Client: What surface does this nanobody cover on its target, a Peptidase M28 domain-containing protein from a marine sediment metagenome?

Target: MTTKYILEGKTPKPVDNILEWGRWFETADRKVAYTKMWLDVNVSTVFLGLDHSFGRGTPILFETMIFGGKQDDYQERYHTWEEAEVGHKQACILSEGNFFEFLYTLLKVAFGPRAKKGD

Starting nanobody: QVQLVESGGGSVQAGGSLRLSCAASGKIRRNSTIGWFRQAPGKEREGVAALLREDGLTYYADSVKGRFTVSLDNAKNTVYLQMNSLKPEDTALYYCAASFGHAHRFRDDESYQYWGQGTQVTVSA

In silico complex, binder last:
Amino acid sequence: MTTKYILEGKTPKPVDNILEWGRWFETADRKVAYTKMWLDVNVSTVFLGLDHSFGRGTPILFETMIFGGKQDDYQERYHTWEEAEVGHKQACILSEGNFFEFLYTLLKVAFGPRAKKGD
Amino acid sequence: QVQLVESGGGSVQAGGSLRLSCAASGKIRRNSTIGWFRQAPGKEREGVAALLREDGLTYYADSVKGRFTVSLDNAKNTVYLQMNSLKPEDTALYYCAASFGHAHRFRDDESYQYWGQGTQVTVSA
């Protein structure tokens, strides 16, 4: 018995009525975030509309996928919109294929012309 | 990486039935959405049906509800669209499409990453 959910804003709301859920689901935009990365890599985070814990604890209602690159077929799932937003950012970092490359890029921003002159 | 191949199209008289097949060359992920789309001459492509594979849930356009049924054969890695009580307005090129994960808008073709080449269905009056 899989509980069905809709979104009111960013908050999942359980619904028992399959017709109410179906009408919402038919037109809803379930996107939490979508990021185009380089080299045709994409990171997509969506609201699932169904509890993928299948009643075994806190509902699992959000999912991030990576399309392309070394992390093609990456999948992570979350309970809340806020967790999904964090997870999306983490997936973007991972999809660069090198965590140190991301950190090096961040250091370049921090060490840029202004930081270089003041440091 | 999934290639989709549709088959089963053809000509049929109004009131007849056809079953379309969509064979995947590669594993359709358990969390994929499989969609059927159609495009009639001079019209925009429209979503007809979708199957949320992991949950076994299905969605249909109002114009085909009660007449079309989507199903999955996991052993054959094949999705079917059973089309009953066909009408001339069902004449179109039918496409199978798949997303990597859950399609965020099941009827929008932008939610699907893999597409077949289409199979023609012609329904004569």

Consultant: It covers a strand face, neighboring loops and a helix bearing target W21, F25 and E26. Every structure, gain, loss and tie here is computed rather than measured. Numbering is sequential along each chain, not an antibody scheme. Mutations are always the binder's, and each design is compared with the parent, the best so far.

Client: True or false: with R29->S, E54->S and F100->V, one per CDR, predicted binding falls below the parent's.

Consultant: True, and no reliable pose emerges. In the parent, binder R29 and E54 form salt bridges with target D73 and R77, and F100 rests on target F67. Serines cannot replace those bridges, though no single mutation can be blamed.

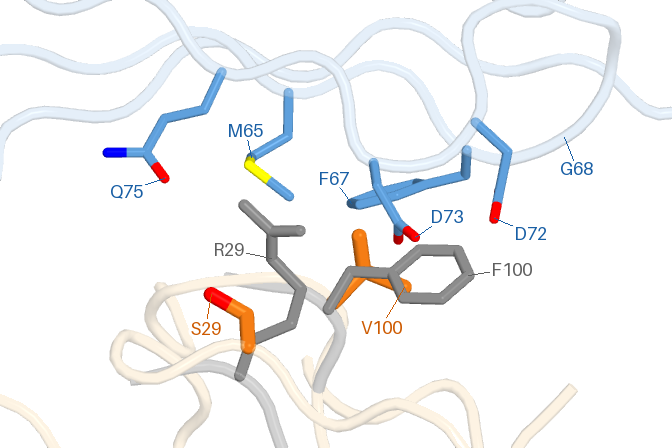
F100->V and R29->S overlaid on the parent's pose near target F67 and D73, with old side chains gray, new ones orange and target residues blue. Dashes in these pictures mark polar contacts in a single prediction; the text goes by what most predictions agree on, which may be fewer bonds.

Client: Weaker or stronger with F100->M, H102->I and R107->I in CDR3?

Consultant: Much weaker in the prediction, with no dependable placement. The original residues touch target F67, L48 and E26 respectively. Isoleucine cannot keep the salt bridge to E26, but the cause remains unresolved.

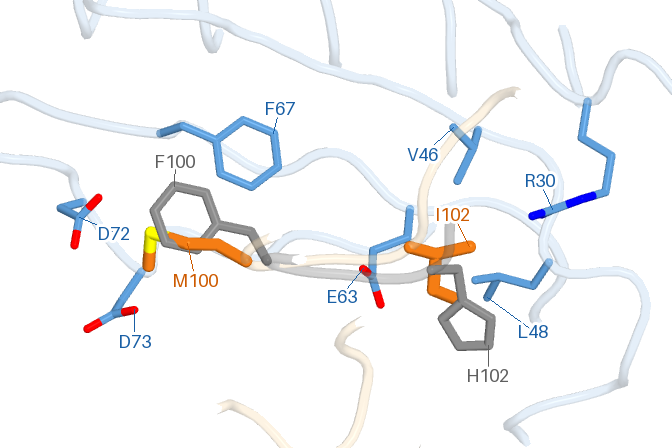
F100->M and H102->I near target L48 and F67.

Client: Is binding lost with R30->I in CDR1?

Consultant: No, it is predicted to be preserved. The mutation removes a positive charge near target R77, but isoleucine finds no lasting contact. The parent stays.

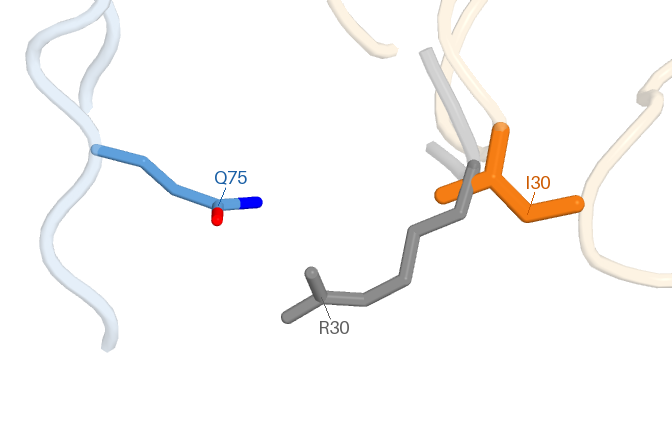
R30->I near target Q75.

Client: Do L52->Y and Y59->G in CDR2, with H104->K in CDR3, compromise binding?

Consultant: Yes, severely in the model, leaving the pose uncertain. In the parent, binder L52 and Y59 cover target F25, while H104 lies against target R30, K31 and V46. Lost packing or lysine's charge beside basic residues could contribute.

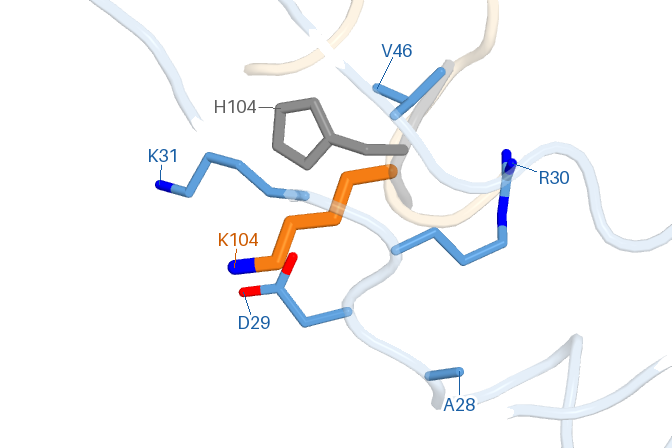
H104->K overlaid on the parent's pose near target R30, K31 and V46.

Client: Does F100->N alone weaken binding?

Consultant: No, predicted binding strengthens, making this the parent. Asparagine leans on target F67 just as phenylalanine does. The contacts don't explain the gain, but a ring appears unnecessary here.

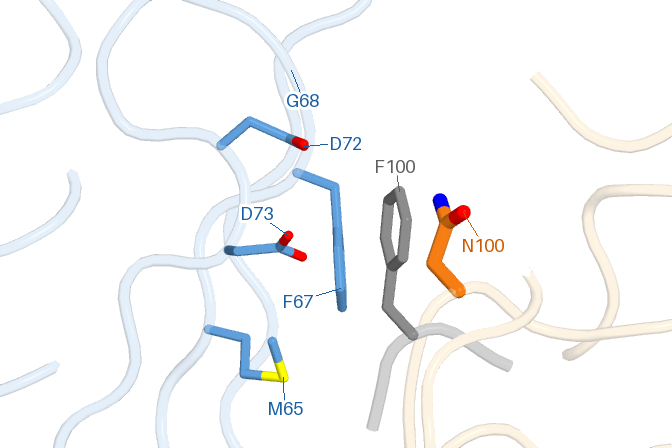
F100->N near target M65 and F67.

Client: True or false: with H104->F, the binder falls behind the parent.

Consultant: False; it is predicted to bind better and is carried forward. Phenylalanine keeps the backbone hydrogen bond to target R30 and contact with K31 and Y34, trading a hydrogen bond to S44 for packing against V46. A nonpolar ring probably suits this partly hydrophobic patch.

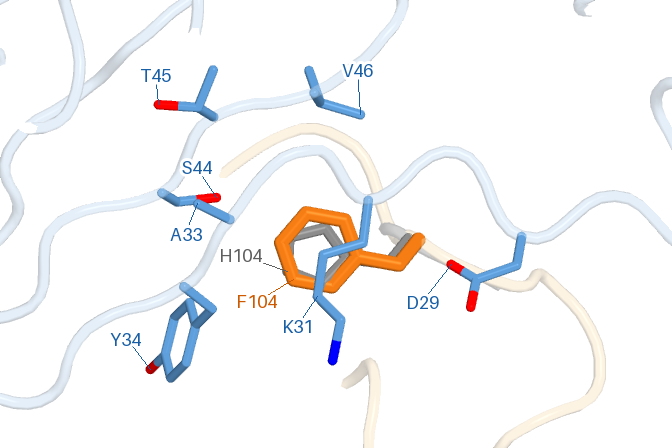
H104->F near target K31, Y34, S44 and V46.

Client: Weaker or stronger with D55->N in CDR2 and F104->L?

Consultant: Far weaker by prediction, with no trustworthy pose. The pair removes the charge from binder D55, which sits against target L50, and the ring that meets target Y34 and V46. Either could matter.

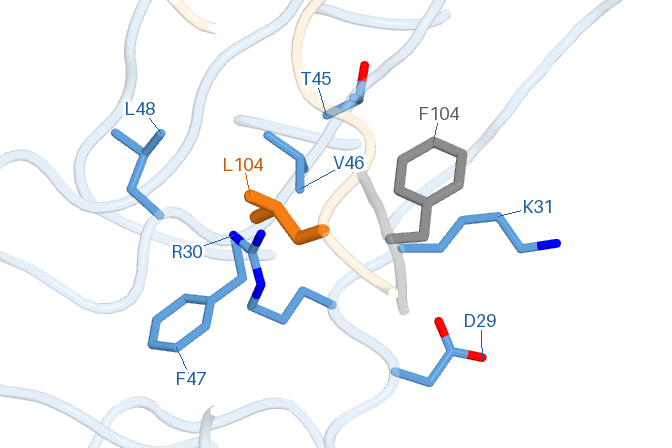
F104->L overlaid on the parent's pose near target K31 and V46.

Client: Is binding lost with R29->Y in CDR1 and F106->L in CDR3?

Consultant: No, a gain is predicted, and both mutations stay. Tyrosine gives up arginine's salt bridges to target D72 and D73, but packs against both, still touches F67 and hydrogen-bonds to D72. Binder K27 takes over the bridges, while leucine preserves contact with target F25. Credit belongs to the pair.

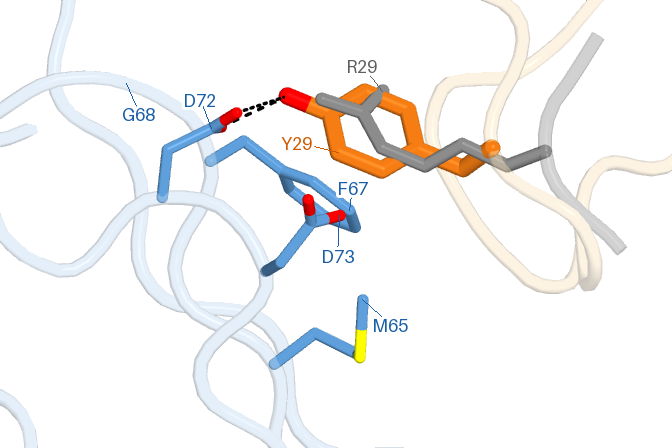
R29->Y near target F67, D72 and D73.

Client: Do I34->L in CDR1, D55->E and N100->H compromise binding?

Consultant: No, the prediction matches the parent, which stays. Binder position 34 makes no consistent target contact either way, and histidine still meets target F67. The longer glutamate retains contact with target L50 and the hydrogen bond to H52, adding packing against H52.

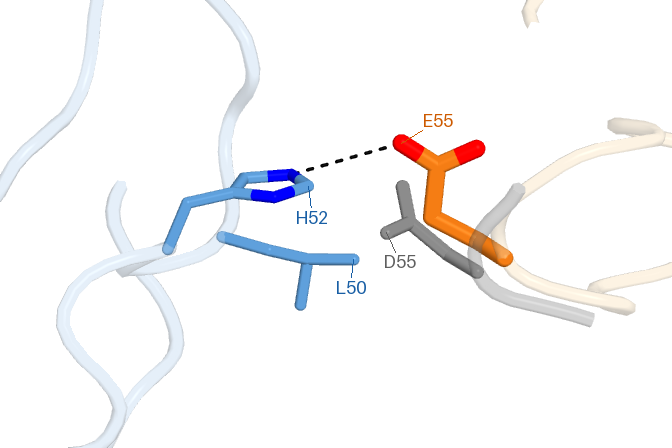
D55->E near target L50 and H52.

Client: Does D55->L weaken binding?

Consultant: Yes, in the model it does. Leucine reaches target W21 and F25 as well as L50, but cannot hydrogen-bond to H52. Binder H102 also trades target L48 for S44 and E63, and L106 leaves target F25. The added hydrophobic contact apparently fails to repay these changes.

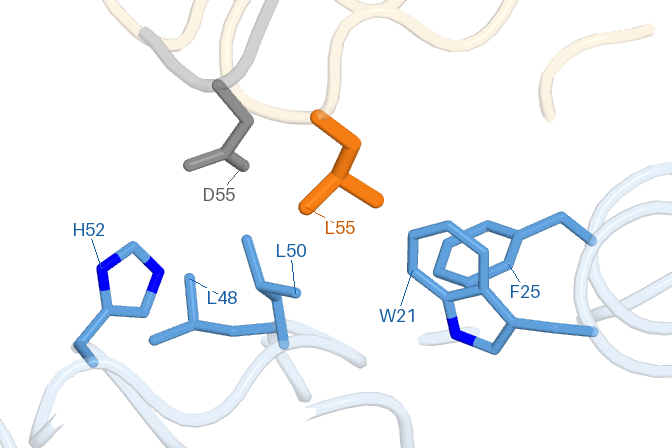
D55->L near target W21, F25, L50 and H52.

Client: True or false: with L57->V in CDR2 and G101->L in CDR3, the binder trails the parent.

Consultant: True, it is expected to bind less well. Valine keeps target W21 and L50 and adds F25. Where glycine only grazes target F67, leucine contacts Y34, N42 and F67, while binder N100 and H102 lose target F67 and L48. The bulk may displace CDR3, though its effect isn't isolated.

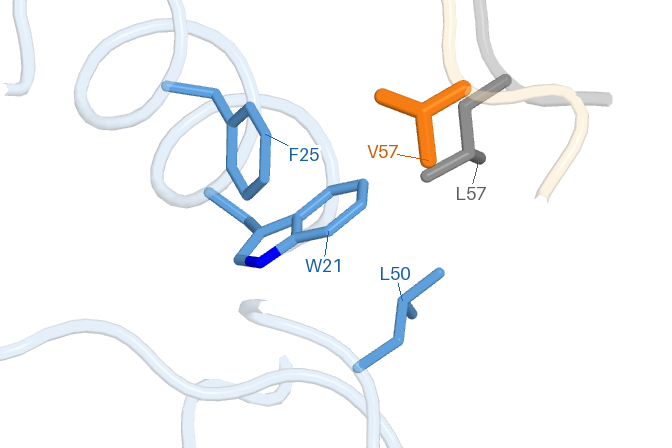
L57->V near target W21, F25 and L50.

Client: Weaker or stronger with L57->Q, plus L106->I and R107->F in CDR3?

Consultant: Stronger in the prediction, giving a new parent. Glutamine keeps target W21 but releases L50, and isoleucine touches E26 as well as F25. Phenylalanine lies against target E26 without arginine's salt bridge, so that bridge seems dispensable in this combination.

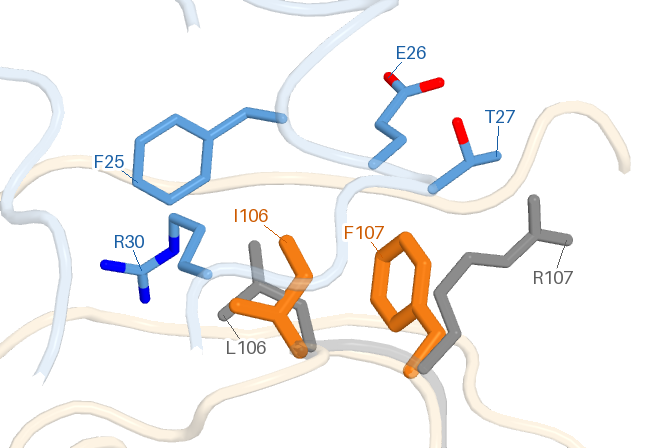
L106->I and R107->F near target F25 and E26.

Client: Is binding lost by reverting with I106->L?

Consultant: No, predicted binding holds, and the parent keeps isoleucine. Leucine retains target F25 and lets go of E26, which binder Y59 picks up. The previous gain therefore probably owes more to the other mutations.

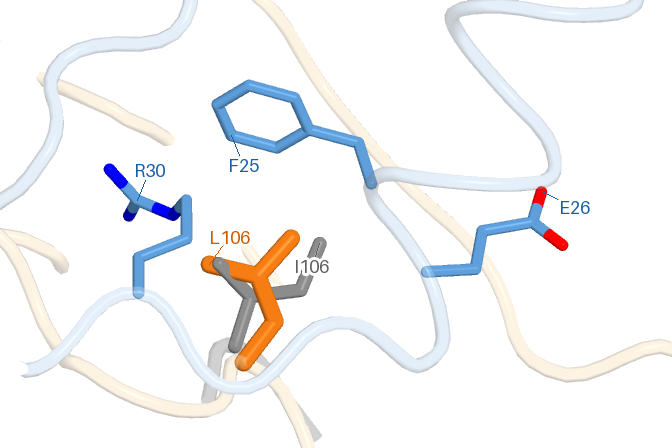
I106->L near target F25 and E26.

Client: Does R105->V in CDR3 compromise binding?

Consultant: Yes, computed binding declines. Valine still touches target D29 but cannot form arginine's salt bridge, and binder L52 and I106 lose target F25 and E26 respectively. The charge pair may help seat the loop.

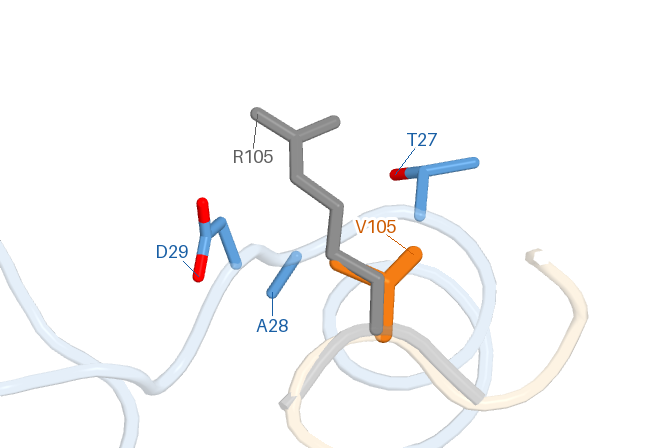
R105->V near target D29.

Client: Does K27->R in CDR1 weaken binding?

Consultant: No, predicted binding looks unaffected, so lysine stays. Lysine bridges target D72 and D73, and arginine only D73. Either positive side chain seems adequate beside these acids.

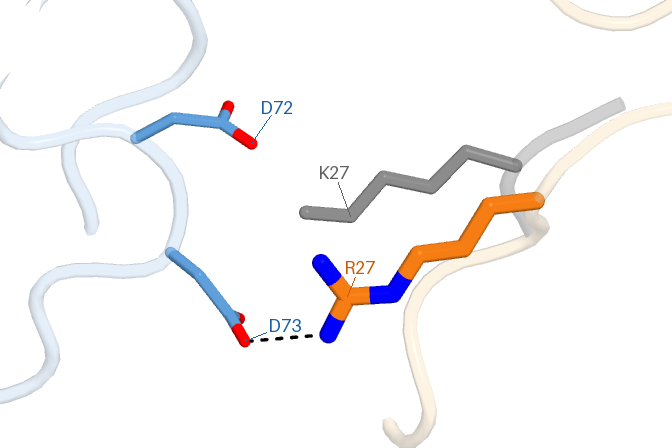
K27->R near target D72 and D73.

Client: True or false: with D55->E, Q57->G and Y59->F in CDR2, the binder no longer equals the parent's binding.

Consultant: It is predicted to surpass the parent, so false as far as any loss goes, and all three carry forward. Glutamate keeps target L50 and adds packing and a hydrogen bond with H52. Glycine gives up target W21, while phenylalanine adds E26 to tyrosine's W21 and F25. Binder H102 also gains a hydrogen bond to target R30. The individual contributions aren't separated.

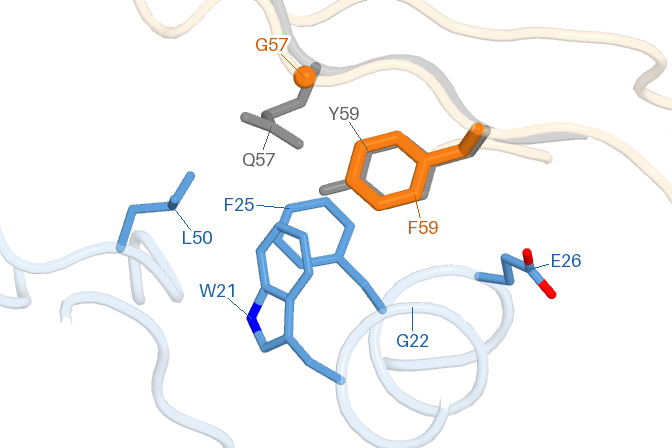
Y59->F and Q57->G near target W21, F25 and E26.

Client: Weaker or stronger with F59->Y and I106->L?

Consultant: Neither, by prediction, and the parent stays. Both rings cover target W21, F25 and E26, suggesting the hydroxyl matters little. Leucine again keeps target F25 without E26.

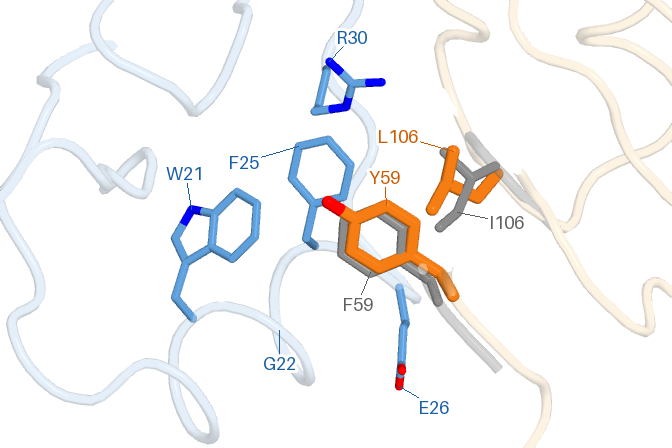
F59->Y and I106->L near target W21, F25 and E26.

Client: Is binding lost with G101->V and A103->I in CDR3?

Consultant: Yes, predicted binding drops sharply. Valine presses on target F67, which glycine only brushes, and isoleucine keeps alanine's backbone hydrogen bond to target R30. However, binder Y29 loses packing with target F67 and D72, and N31 its hydrogen bond to target E63. These branched side chains may push CDR1 out of place.

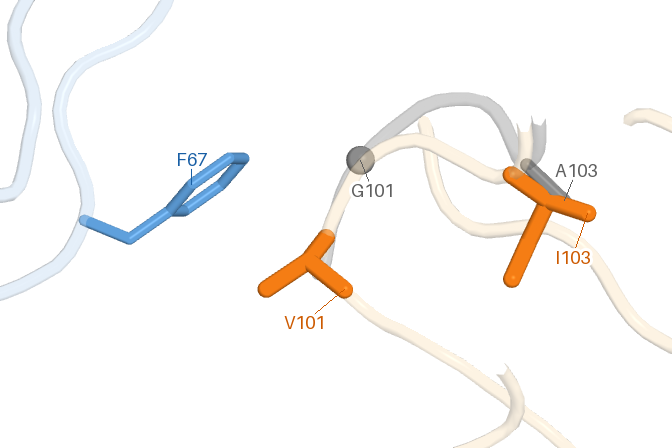
A103->I and G101->V near target F67.

Client: Which design is best overall?

Consultant: The one adding D55->E, Q57->G and Y59->F to the earlier retained R29->Y, F100->N, H104->F, F106->I and R107->F. It is predicted to bind far better than the start, with a confidently modelled interface.

Final nanobody: QVQLVESGGGSVQAGGSLRLSCAASGKIYRNSTIGWFRQAPGKEREGVAALLREEGGTFYADSVKGRFTVSLDNAKNTVYLQMNSLKPEDTALYYCAASNGHAFRIFDDESYQYWGQGTQVTVSA

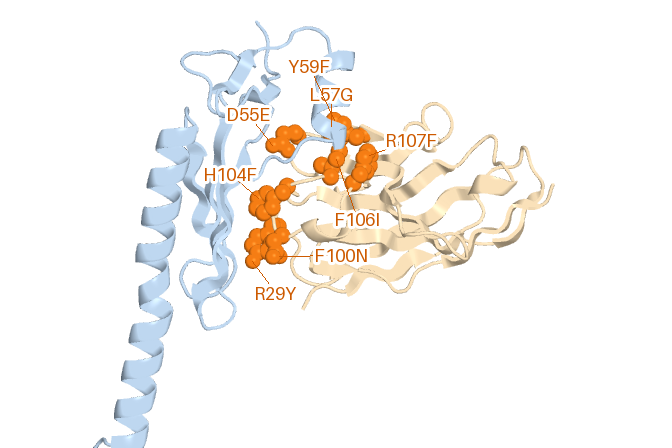
The final complex, with the target pale blue, the binder pale orange and side chains differing from the start as orange spheres.

Client: What does this target want from a binder?

Consultant: In CDR3, the predictions favor phenylalanine at 104 against target K31, Y34 and V46, arginine at 105 opposite target D29, and asparagine over phenylalanine at 100. Backbone hydrogen bonds from 103 and 104 hold target R30.

Against the target's helix, they favor an aromatic at binder 59 and leucine or isoleucine at 106, with L52 and F107 completing the cover. Elsewhere, the best design places an acid at 55 by target H52, and tyrosine at 29 with a positive charge at 27 by target D72 and D73. Binder N31 and E54 keep their polar links to target E63 and R77.

The predictions disfavor replacing the charges at 55 or 105 with hydrophobic side chains. Enlarging binder 101 or 103 also looks risky, although that evidence comes only from combined mutations.